# Antibody Fv substitutions against a GIY-YIG domain-containing protein

The target was a GIY-YIG domain-containing protein, or possibly a single domain of one. The site comprised a charged helix with exposed hydrophobic side chains, the loop after it, and nearby strands leading into the C-terminal tail.

Target sequence: MKGTYTLLIKVPKNIEVRIGKLGKINFKKGFYAYVGSALNGLEKRIERHLRKEKKLRWHIDYLLENAEIAEVIYAETDARVECKIAGKLNENLEFVKKFGCSDCKCKSHLFYHTNFSELNNMISEAFKKNKLPWKKLQQRV

Starting Fv sequences: VH: QVQLVQSGAEVKKPGASVKVSCKASGYISTLQFTHWVRQAPGQGLEWMGYIFPALSFAKYNEKFKGKATMTSDTSASTAYMELSSLRSDDTAVYYCARGSISSGLLLAYWGQGTTVTVSS VL: DIVMTQSPSTLSASVGDRVTITCKASQSVGTRLAWYQQKPGKAPKLLISDASTLQSGVPSRFSGSGSGTEFTLTISSLQPDDFATYFCQQYYSLPITFGQGTKLEIK

This is the structural model for those sequences.
Amino acid sequence: MKGTYTLLIKVPKNIEVRIGKLGKINFKKGFYAYVGSALNGLEKRIERHLRKEKKLRWHIDYLLENAEIAEVIYAETDARVECKIAGKLNENLEFVKKFGCSDCKCKSHLFYHTNFSELNNMISEAFKKNKLPWKKLQQRV
Amino acid sequence: QVQLVQSGAEVKKPGASVKVSCKASGYISTLQFTHWVRQAPGQGLEWMGYIFPALSFAKYNEKFKGKATMTSDTSASTAYMELSSLRSDDTAVYYCARGSISSGLLLAYWGQGTTVTVSS
Amino acid sequence: DIVMTQSPSTLSASVGDRVTITCKASQSVGTRLAWYQQKPGKAPKLLISDASTLQSGVPSRFSGSGSGTEFTLTISSLQPDDFATYFCQQYYSLPITFGQGTKLEIK
């Protein structure tokens, strides 16, 4: 399955984390949206993000050791929309410079907001504007 | 509260297959893994693998690849584990379990177990 | 695979005793270690996570300690309900693995 997804991540307190070659980054308490895509095996990619037991390879892996995924928004698509979604979020959100951008010209694929519901709505609108038949997985507490 | 209810005991002959079900009630998250654990008579616990039911993605302990097949039906809130080519040393209690919110690999909720007996 | 070794395999004790069960890992698992209690004919019950974090509803006489390769489960004053088999489990890496168990019997 090919597709695009966004991880909604809760950072429960201010933390400093070494993010591979990006070095030490300060993450504020709040909510983050990480935009990614999978060329094949979207299910395998999402499962890997949910599992903490893995070899650290991507910028997001270092953050997820210190944070919780609260929700996943995803769409099965052959369209190359990851950067379009990231670009839309970049218009109105604070971002972590060059996070998750080794293979593109985007400023970032990781965005910050203090309010979960507003961040969720912005992500949903970005998927809607790209006409993606999106689905949602969520953690209930 | 999550509760896991498994299918009843099975008696099988060598070479047969068996499919054990695990139904969740009070389902609390679509982000949780369902694990399968076996316990042979008088023995310890052995992890067989897990499935991520929301996306039907399974990961197996190498020892059980080709022997066990894990599937799910999310509309019925039910996970399945099928054992093929049964031998007498497959006689065991088979448990399903679900992870905790803090870690998917902490087995916080357990089914009651399903006894599978393989005899000629 | 990370091998988990428990000692002793069987432990005889009386009500009111303090008992200690140990668990050794073949390599460091940090603090990603859990303890389970299993009574005959029943599923295991999670007692302790993260080496030392007591689960909700578990009596305070249970405690866990350790990190890296060596861990202990302690029952400070043994009660009749505590006679069972105890398992440690690492969740540092896949496959997750359990100790062979410690059967706690009445003396």
């Amino acid at each position: 399955m090919k597709g695009t997804y966004t991880l909604l991540i809760k950072v429960p307190k201010n933390i400093e984390v070494r993010i591979g070659k990006l070095g030490k980054i300060n993450f504020k308490k709040g909510f983050y949206a990480y935009v990614g895509s999978a060329l094949n095996g979207l299910e395998k990619r999402i499962e890997r993000h949910l599992r903490k037991e893995k070899k650290l390879r991507w910028h997001i892996d270092y953050l997820l050791e210190n944070a919780e995924i609260a929700e996943v928004i995803y769409a099965e698509t052959d369209a190359r929309v990851e950067c379009k979604i990231a670009g839309k979020l970049n218009e109105n959100l604070e971002f972590v410079k060059k996070f998750g951008c080794s293979d593109c010209k985007c400023k970032s694929h990781l965005f910050y907001h203090t309010n979960f519901s507003e961040l969720n709505n912005m992500i949903s609108e970005a998927f809607k504007k790209n006409k993606l038949p999106w689905k949602k997985l969520q953690q209930r507490v | 509260q999550v509760q896991l209810v498994q299918s009843g005991a099975e008696v099988k002959k060598p070479g047969a297959s068996v499919k054990v079900s695990c139904k969740a009630s009070g389902y609390i998250s679509t982000l949780q893994f369902t694990h399968w654990v076996r316990q042979a008579p008088g023995q310890g616990l052995e992890w067989m693998g897990y499935i991520f039911p929301a996306l039907s993605f399974a990961k197996y302990n190498e020892k059980f690849k080709g022997k066990a097949t894990m599937t799910s039906d999310t509309s019925a809130s039910t996970a399945y584990m099928e054992l093929s080519s049964l031998r007498s040393d497959d006689t065991a209690v088979y448990y399903c379990a679900r992870g905790s919110i803090s870690s998917g690999l902490l087995l916080a909720y357990w089914g009651q177990g399903t006894t599978v007996t393989v005899s000629s | 695979d990370i091998v988990m070794t428990q000692s002793p395999s069987t432990l005889s004790a009386s009500v009111g005793d303090r008992v200690t069960i140990t668990c050794k890992a073949s390599q460091s698992v940090g603090t990603r270690l859990a303890w389970y209690q299993q009574k005959p004919g029943k599923a295991p019950k999670l007692l302790i996570s993260d080496a030392s974090t007591l689960q909700s509803g578990v009596p305070s006489r249970f405690s866990g300690s350790g990190s890296g390769t060596e861990f202990t489960l302690t029952i400070s004053s043994l009660q009749p309900d505590d006679f069972a088999t105890y398992f440690c489990q690492q969740y540092y890496s896949l496959p997750i693995t359990f100790g062979q168990g410690t059967k706690l019997e009445i003396k």

Numbering is sequential along each chain and follows no antibody scheme. Every structure and binding effect described here was a computational prediction, and none was measured.

In the starting model, heavy-chain CDR-H2 lay against the target helix around E43, I46, E47 and L50, while CDR-H1 ran alongside target L137, Q138 and Q139. Each mutant was made from and compared with the best design at that point, called the parent.

(1) Heavy-chain L55→N + I101→N. L55, in CDR-H2, had rested against target E43, I46, Y74 and L137, while I101, in CDR-H3, had only grazed target Q139 and R140. For this mutant, predicted affinity fell sharply relative to the parent, which was kept. The Fv could not be placed reliably, so the new contacts were unknown. A polar amide probably suited the largely hydrophobic patch under heavy-chain 55 poorly, although neither substitution was tested alone.

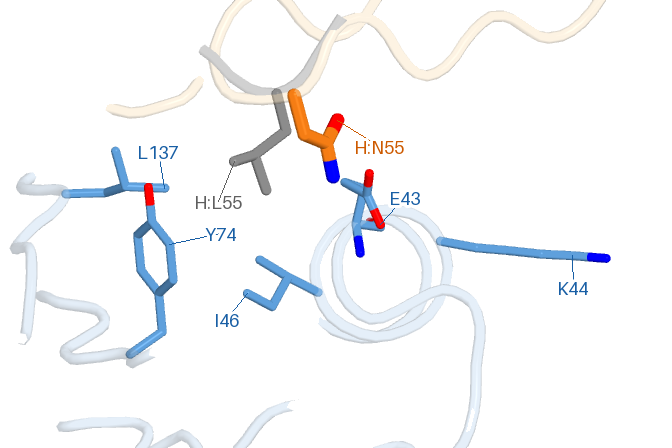
Heavy-chain L55→N laid onto the parent's pose, with the old side chain in gray, the new one in orange, and target E43, K44, I46, Y74 and L137 in blue. Only one of the repeated predictions is pictured each time, with dashes for its possible hydrogen bonds; the text follows the consensus of the predictions, so the two can differ.

(2) Heavy-chain Y50→F. This CDR-H2 tyrosine had hydrogen-bonded to target E47 and R51 and leaned on E47. Under the substitution, the modelled interface became much weaker, and the parent stayed. No dependable binding pose emerged. Phenylalanine lacks only the hydroxyl, which suggested that the hydrogen bonds mattered and that a bare ring was a poor neighbour for these charged side chains.

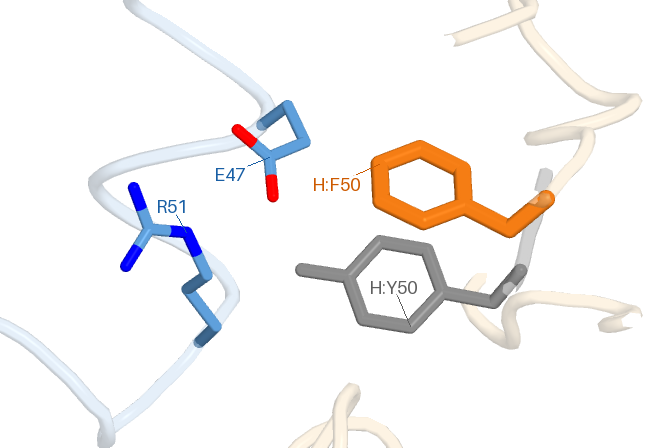
Heavy-chain Y50→F with target E47 and R51.

(3) Heavy-chain T30→D. T30, in CDR-H1, had hydrogen-bonded to the backbone of target Q138, partly through its own backbone. The prediction flagged an affinity gain, and this mutant became the parent. D30 kept those bonds, formed a salt bridge with target R140, and sat against L137, Q138 and R140. Elsewhere, heavy-chain Y27 gained a hydrogen bond to target Q139, and heavy-chain L105 met target R51. The likely benefit was a complementary charge added without disturbing the backbone pairing.

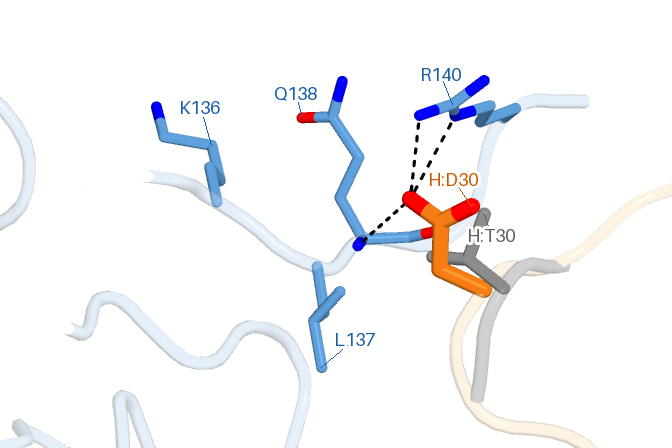
Heavy-chain T30→D with target K136, L137, Q138 and R140.

(4) Heavy-chain I101→L + S103→T. In CDR-H3, I101 had brushed target E68 and Q139, and S103 had hydrogen-bonded to target E53. The Fv was predicted to end up binding about as well as before, and neither substitution was kept. L101 settled against target Q139, and T103 retained the bond to E53, presumably because it still offered a hydroxyl. Packing against target R140 passed from heavy-chain D30 to Y27, heavy-chain F33 left target L50, and heavy-chain Y50 lost its bond to target R51. Gains and losses may have cancelled.

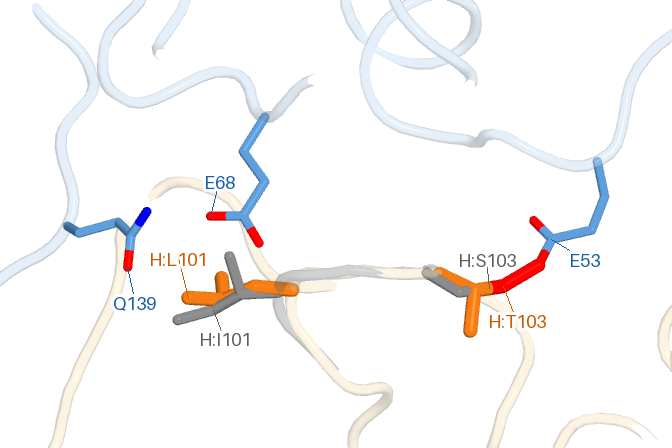
Heavy-chain I101→L + S103→T with target E53, E68 and Q139.

(5) Heavy-chain I101→T. The isoleucine had made only glancing contact with target E68 and Q139. With threonine there, engagement was expected to be preserved, and the parent was retained. T101 touched the same residues just as lightly, so the position probably buried too little surface for its hydrophobicity to matter.

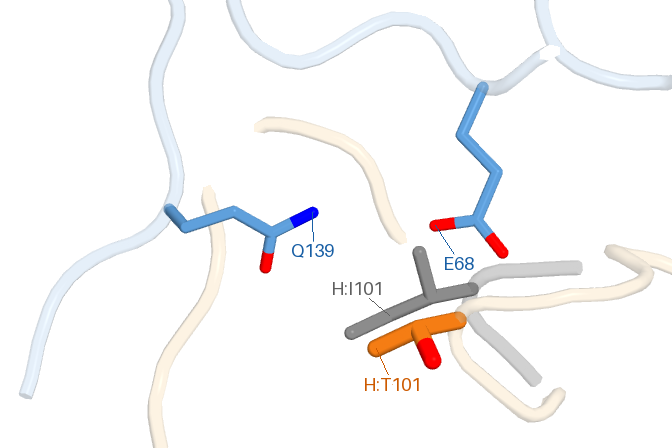
Heavy-chain I101→T with target E68 and Q139.

(6) Light-chain Y91→T. This CDR-L3 ring had lain against target E53. For this mutant, computed affinity stayed level, and the substitution was not adopted. The shorter threonine scarcely reached E53, light-chain R32 lost its contact with that residue, and heavy-chain L105 came away from target R51. These contacts with the target loop apparently contributed little.

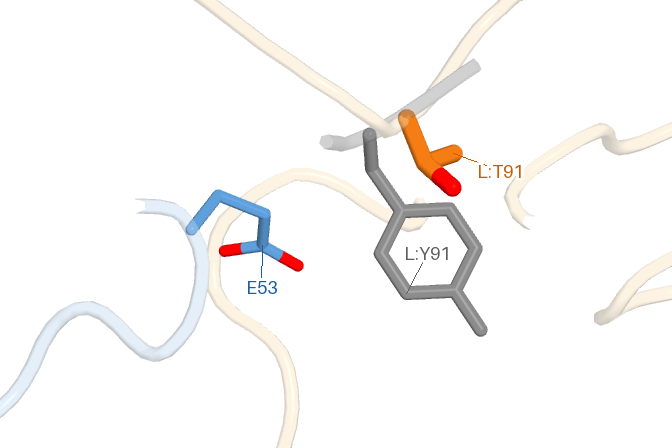
Light-chain Y91→T with target E53.

(7) Heavy-chain F52→Y. F52, in CDR-H2, had nestled among target I46, E47, L50 and L137. Under this substitution, the predicted interface became far weaker, and the parent stood. The mutant had no trustworthy pose to inspect. A plausible cause was that the added hydroxyl crowded a mostly hydrophobic pocket, or was buried there without a suitable partner.

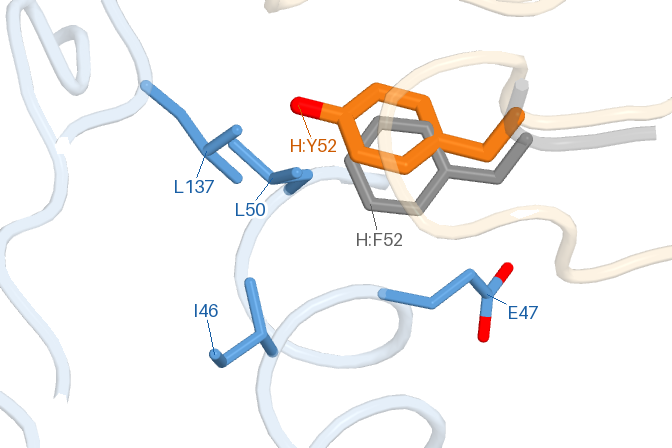
Heavy-chain F52→Y with target I46, E47, L50 and L137.

(8) Heavy-chain L55→V + S103→A. L55 had covered target E43, I46, Y74 and L137, and S103 had hydrogen-bonded to target E53. The pair was flagged for a predicted affinity loss and was dropped. V55 reached only target E43, and A103 made no lasting contact. Valine seemed too short to span the hydrophobic patch and alanine had no hydroxyl to offer, but the loss could not be assigned to either alone.

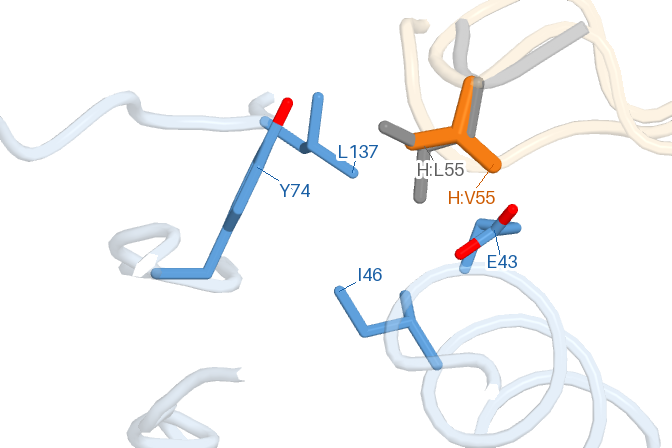
Heavy-chain L55→V with target E43, I46, Y74 and L137.

(9) Heavy-chain I101→K. I101 had skimmed target E68 and Q139. In the model, the Fv ended up binding about as well as the parent, which was kept. The lysine stayed in marginal contact and formed no salt bridge with target E68, while heavy-chain Y50 stopped packing against target R51. An opposite charge nearby was apparently not enough, perhaps because the flexible side chain remained in solvent.

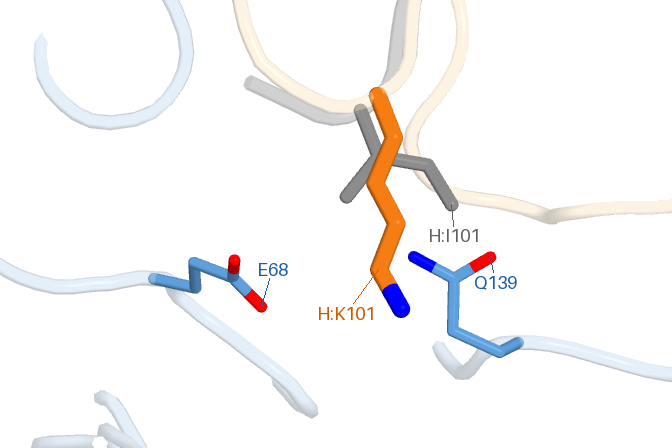
Heavy-chain I101→K with target E68 and Q139.

(10) Heavy-chain F57→N. This CDR-H2 ring had lain across target E43, K44 and E47. When the Fv took on asparagine, its predicted engagement was preserved, and the parent was unchanged. N57 contacted and hydrogen-bonded to target E47. Heavy-chain S103 switched its bond from target E53 to the R51 backbone, and heavy-chain G104 made a backbone bond with target L50. Against that, heavy-chain Y50 and L105 lost packing with target E47 and E53 respectively, and light-chain R32 approached the like charge of target K54. New polar contacts may have offset the lost ring.

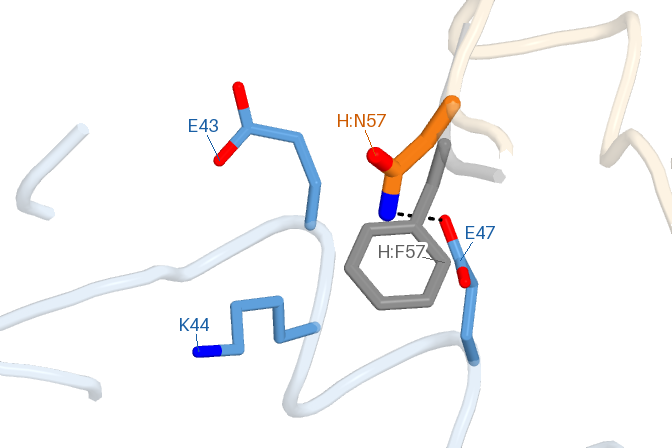
Heavy-chain F57→N with target E43, K44 and E47.

(11) Heavy-chain F57→Y + light-chain Y91→F. The heavy-chain ring had contacted target E43, K44 and E47, and the light-chain ring target E53. For this mutant, predicted affinity rose, and both substitutions entered the parent. Y57 kept the same neighbours, while F91 only brushed E53. Heavy-chain D30, Y50 and F52 lost packing with target R140, R51 and L137 respectively. Tyrosine may suit a charged helix surface, but the contacts did not explain the gain, and neither substitution could be credited alone.

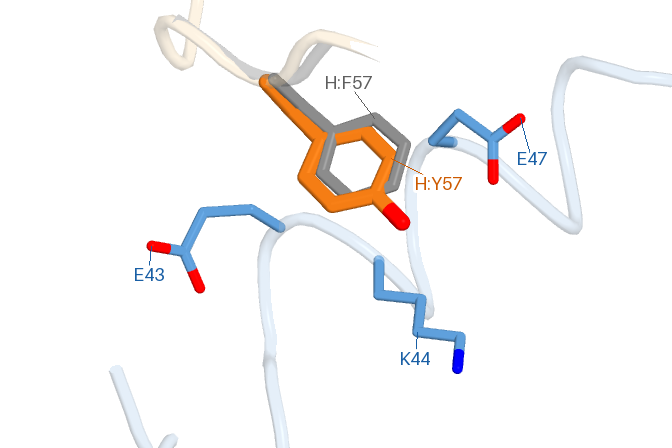
Heavy-chain F57→Y with target E43, K44 and E47.

(12) Heavy-chain L31→D. L31, in CDR-H1, had been tucked among target L50, I69, L137, Q138 and Q139. Under the substitution, the computed interface became much weaker, and the mutant was discarded. No convincing complex was obtained. Aspartate probably removed hydrophobic packing and put a charge where shedding its water would be costly.

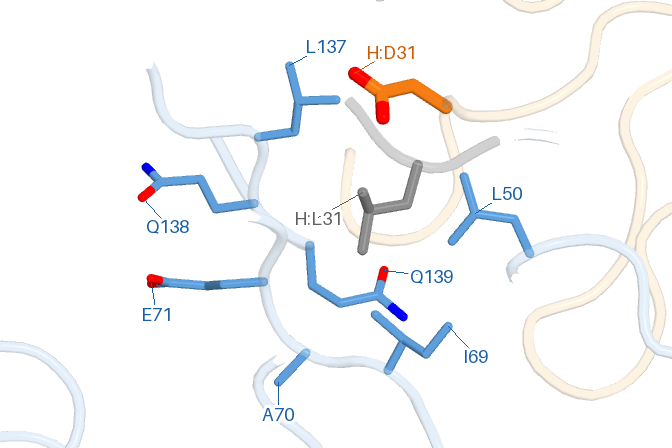
Heavy-chain L31→D laid onto the parent's pose, with target L50, I69, A70, E71, L137, Q138 and Q139.

(13) Heavy-chain S103→Y. The serine had hydrogen-bonded to target E53. The prediction flagged little or no change in affinity, and the parent remained. Y103 lay against target K52 instead, and light-chain R32 lost contact with target E53. Packing along the lysine may have made up for the missing hydrogen bond.

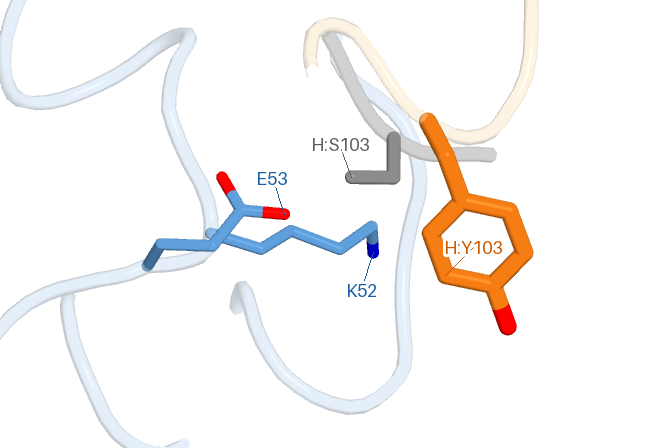
Heavy-chain S103→Y with target K52 and E53.

(14) Heavy-chain G104→Q. This CDR-H3 glycine had made no consistent contact with the target. The Fv ended up binding better in the prediction, and the mutant became the parent. Q104 touched target L50 and E53 only lightly, while heavy-chain I101 now rested on target Q139. Replacing a flexible glycine may have steadied the loop, since the direct contacts seemed too slight to explain the gain.

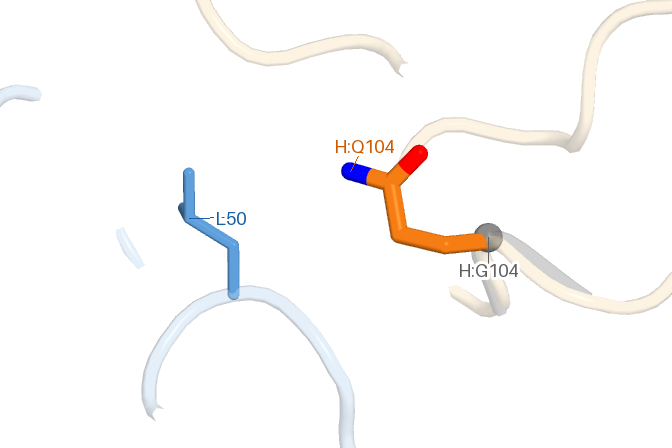
Heavy-chain G104→Q with target L50.

(15) Light-chain T31→S. T31, in CDR-L1, had no regular partner on the target. With serine in its place, engagement was expected to be preserved, and the substitution was not carried forward. S31 likewise made no sustained contact, so the missing methyl group probably lay outside the interface.

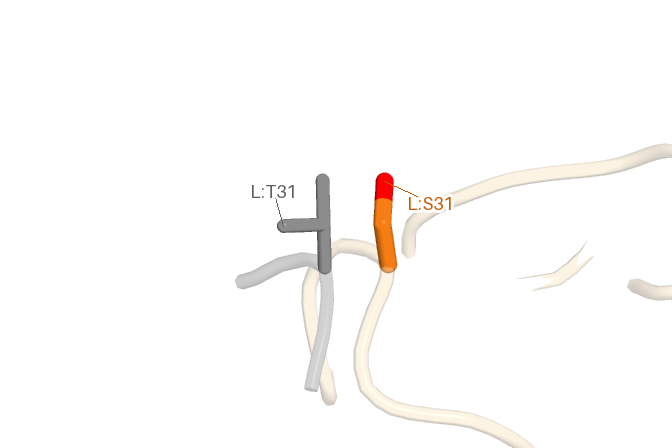
Light-chain T31→S, with no target residue close enough to be drawn.

(16) Heavy-chain F33→L + L105→Y. F33, in CDR-H1, had pressed against target E47 and L50, and L105, in CDR-H3, against target R51 and E53. For this mutant, predicted affinity fell, and the parent was kept. L33 merely grazed target E47. Y105 kept the leucine's contacts and added a backbone hydrogen bond to target E53, while heavy-chain Q104 gained bonds to target L50 and E53 and packing with R51. However, target R51 lost its bond to heavy-chain Y50 and its contact with light-chain L94. The looser hold around the helix may have outweighed the CDR-H3 gains, though the substitutions were not separated.

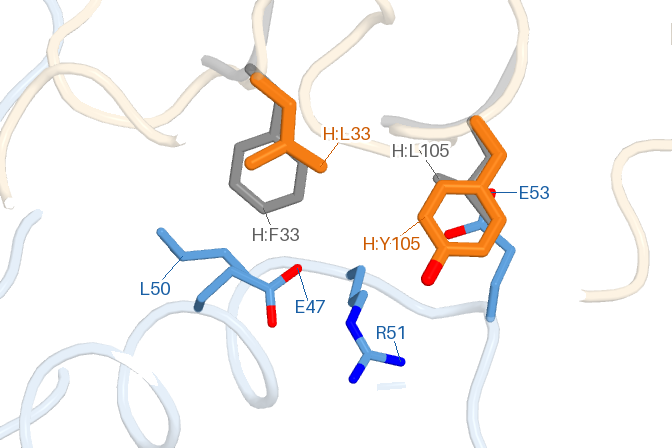
Heavy-chain F33→L + L105→Y with target E47, L50, R51 and E53.

(17) Heavy-chain L107→P + light-chain F91→Y. L107, in CDR-H3, had no persistent target contact, and F91 had rested on target E53 in the current parent. Under this pair, the modelled interface became neither stronger nor weaker, and the parent stayed. P107 gained no stable contact, and Y91 only skimmed E53. Target R51 met heavy-chain Q104 and lost heavy-chain L105 and light-chain L94. Both substituted positions were probably peripheral.

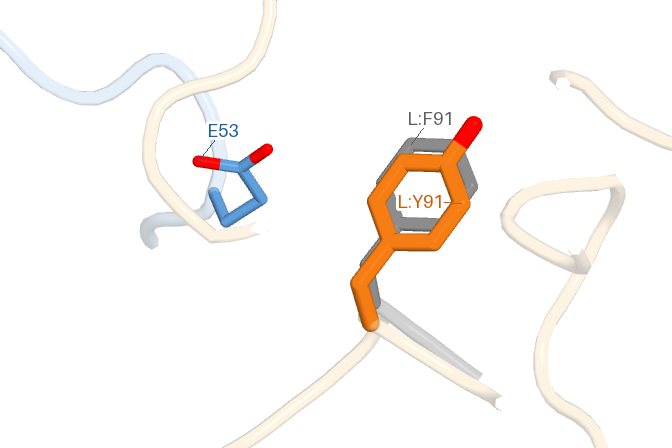
Light-chain F91→Y with target E53.

The best design overall was mutant 14, which carried heavy-chain T30→D + F57→Y + G104→Q and light-chain Y91→F. It was predicted to bind far better than the starting Fv, and its interface was modelled with confidence.

Final Fv sequences: VH: QVQLVQSGAEVKKPGASVKVSCKASGYISDLQFTHWVRQAPGQGLEWMGYIFPALSYAKYNEKFKGKATMTSDTSASTAYMELSSLRSDDTAVYYCARGSISSQLLLAYWGQGTTVTVSS VL: DIVMTQSPSTLSASVGDRVTITCKASQSVGTRLAWYQQKPGKAPKLLISDASTLQSGVPSRFSGSGSGTEFTLTISSLQPDDFATYFCQQFYSLPITFGQGTKLEIK

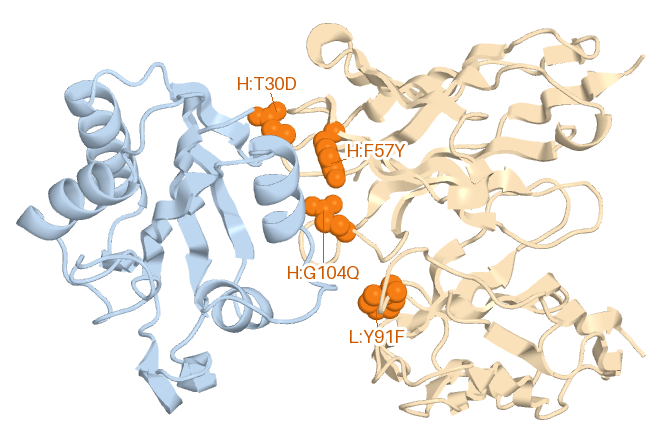
The whole final complex, with the target in pale blue, the Fv in pale orange, and side chains that differ from the start as orange spheres.

The predictions favored a binder whose heavy-chain CDR-H1 and CDR-H2 covered the hydrophobic surface formed by target I46, L50, Y74 and L137. That meant leucine at heavy-chain 31 and phenylalanine at 52. On the less direct evidence of paired substitutions, it also meant leucine at 55 and phenylalanine at 33. Around this core, they favored matched polar groups: the heavy-chain Y50 hydroxyl for target E47 and R51, and an aspartate at heavy-chain 30 that paired with target R140 while keeping the backbone bond to Q138.

At the rim, the predictions preferred glutamine to glycine at heavy-chain 104, and favored heavy-chain Y57 together with light-chain F91. Heavy-chain 57, 101 and 103 and light-chain 91 each tolerated quite different side chains. The changes to avoid were an acidic residue at heavy-chain 31, an added hydroxyl at 52, a missing hydroxyl at 50, and probably a shorter or polar side chain at 55 or loss of the ring at 33.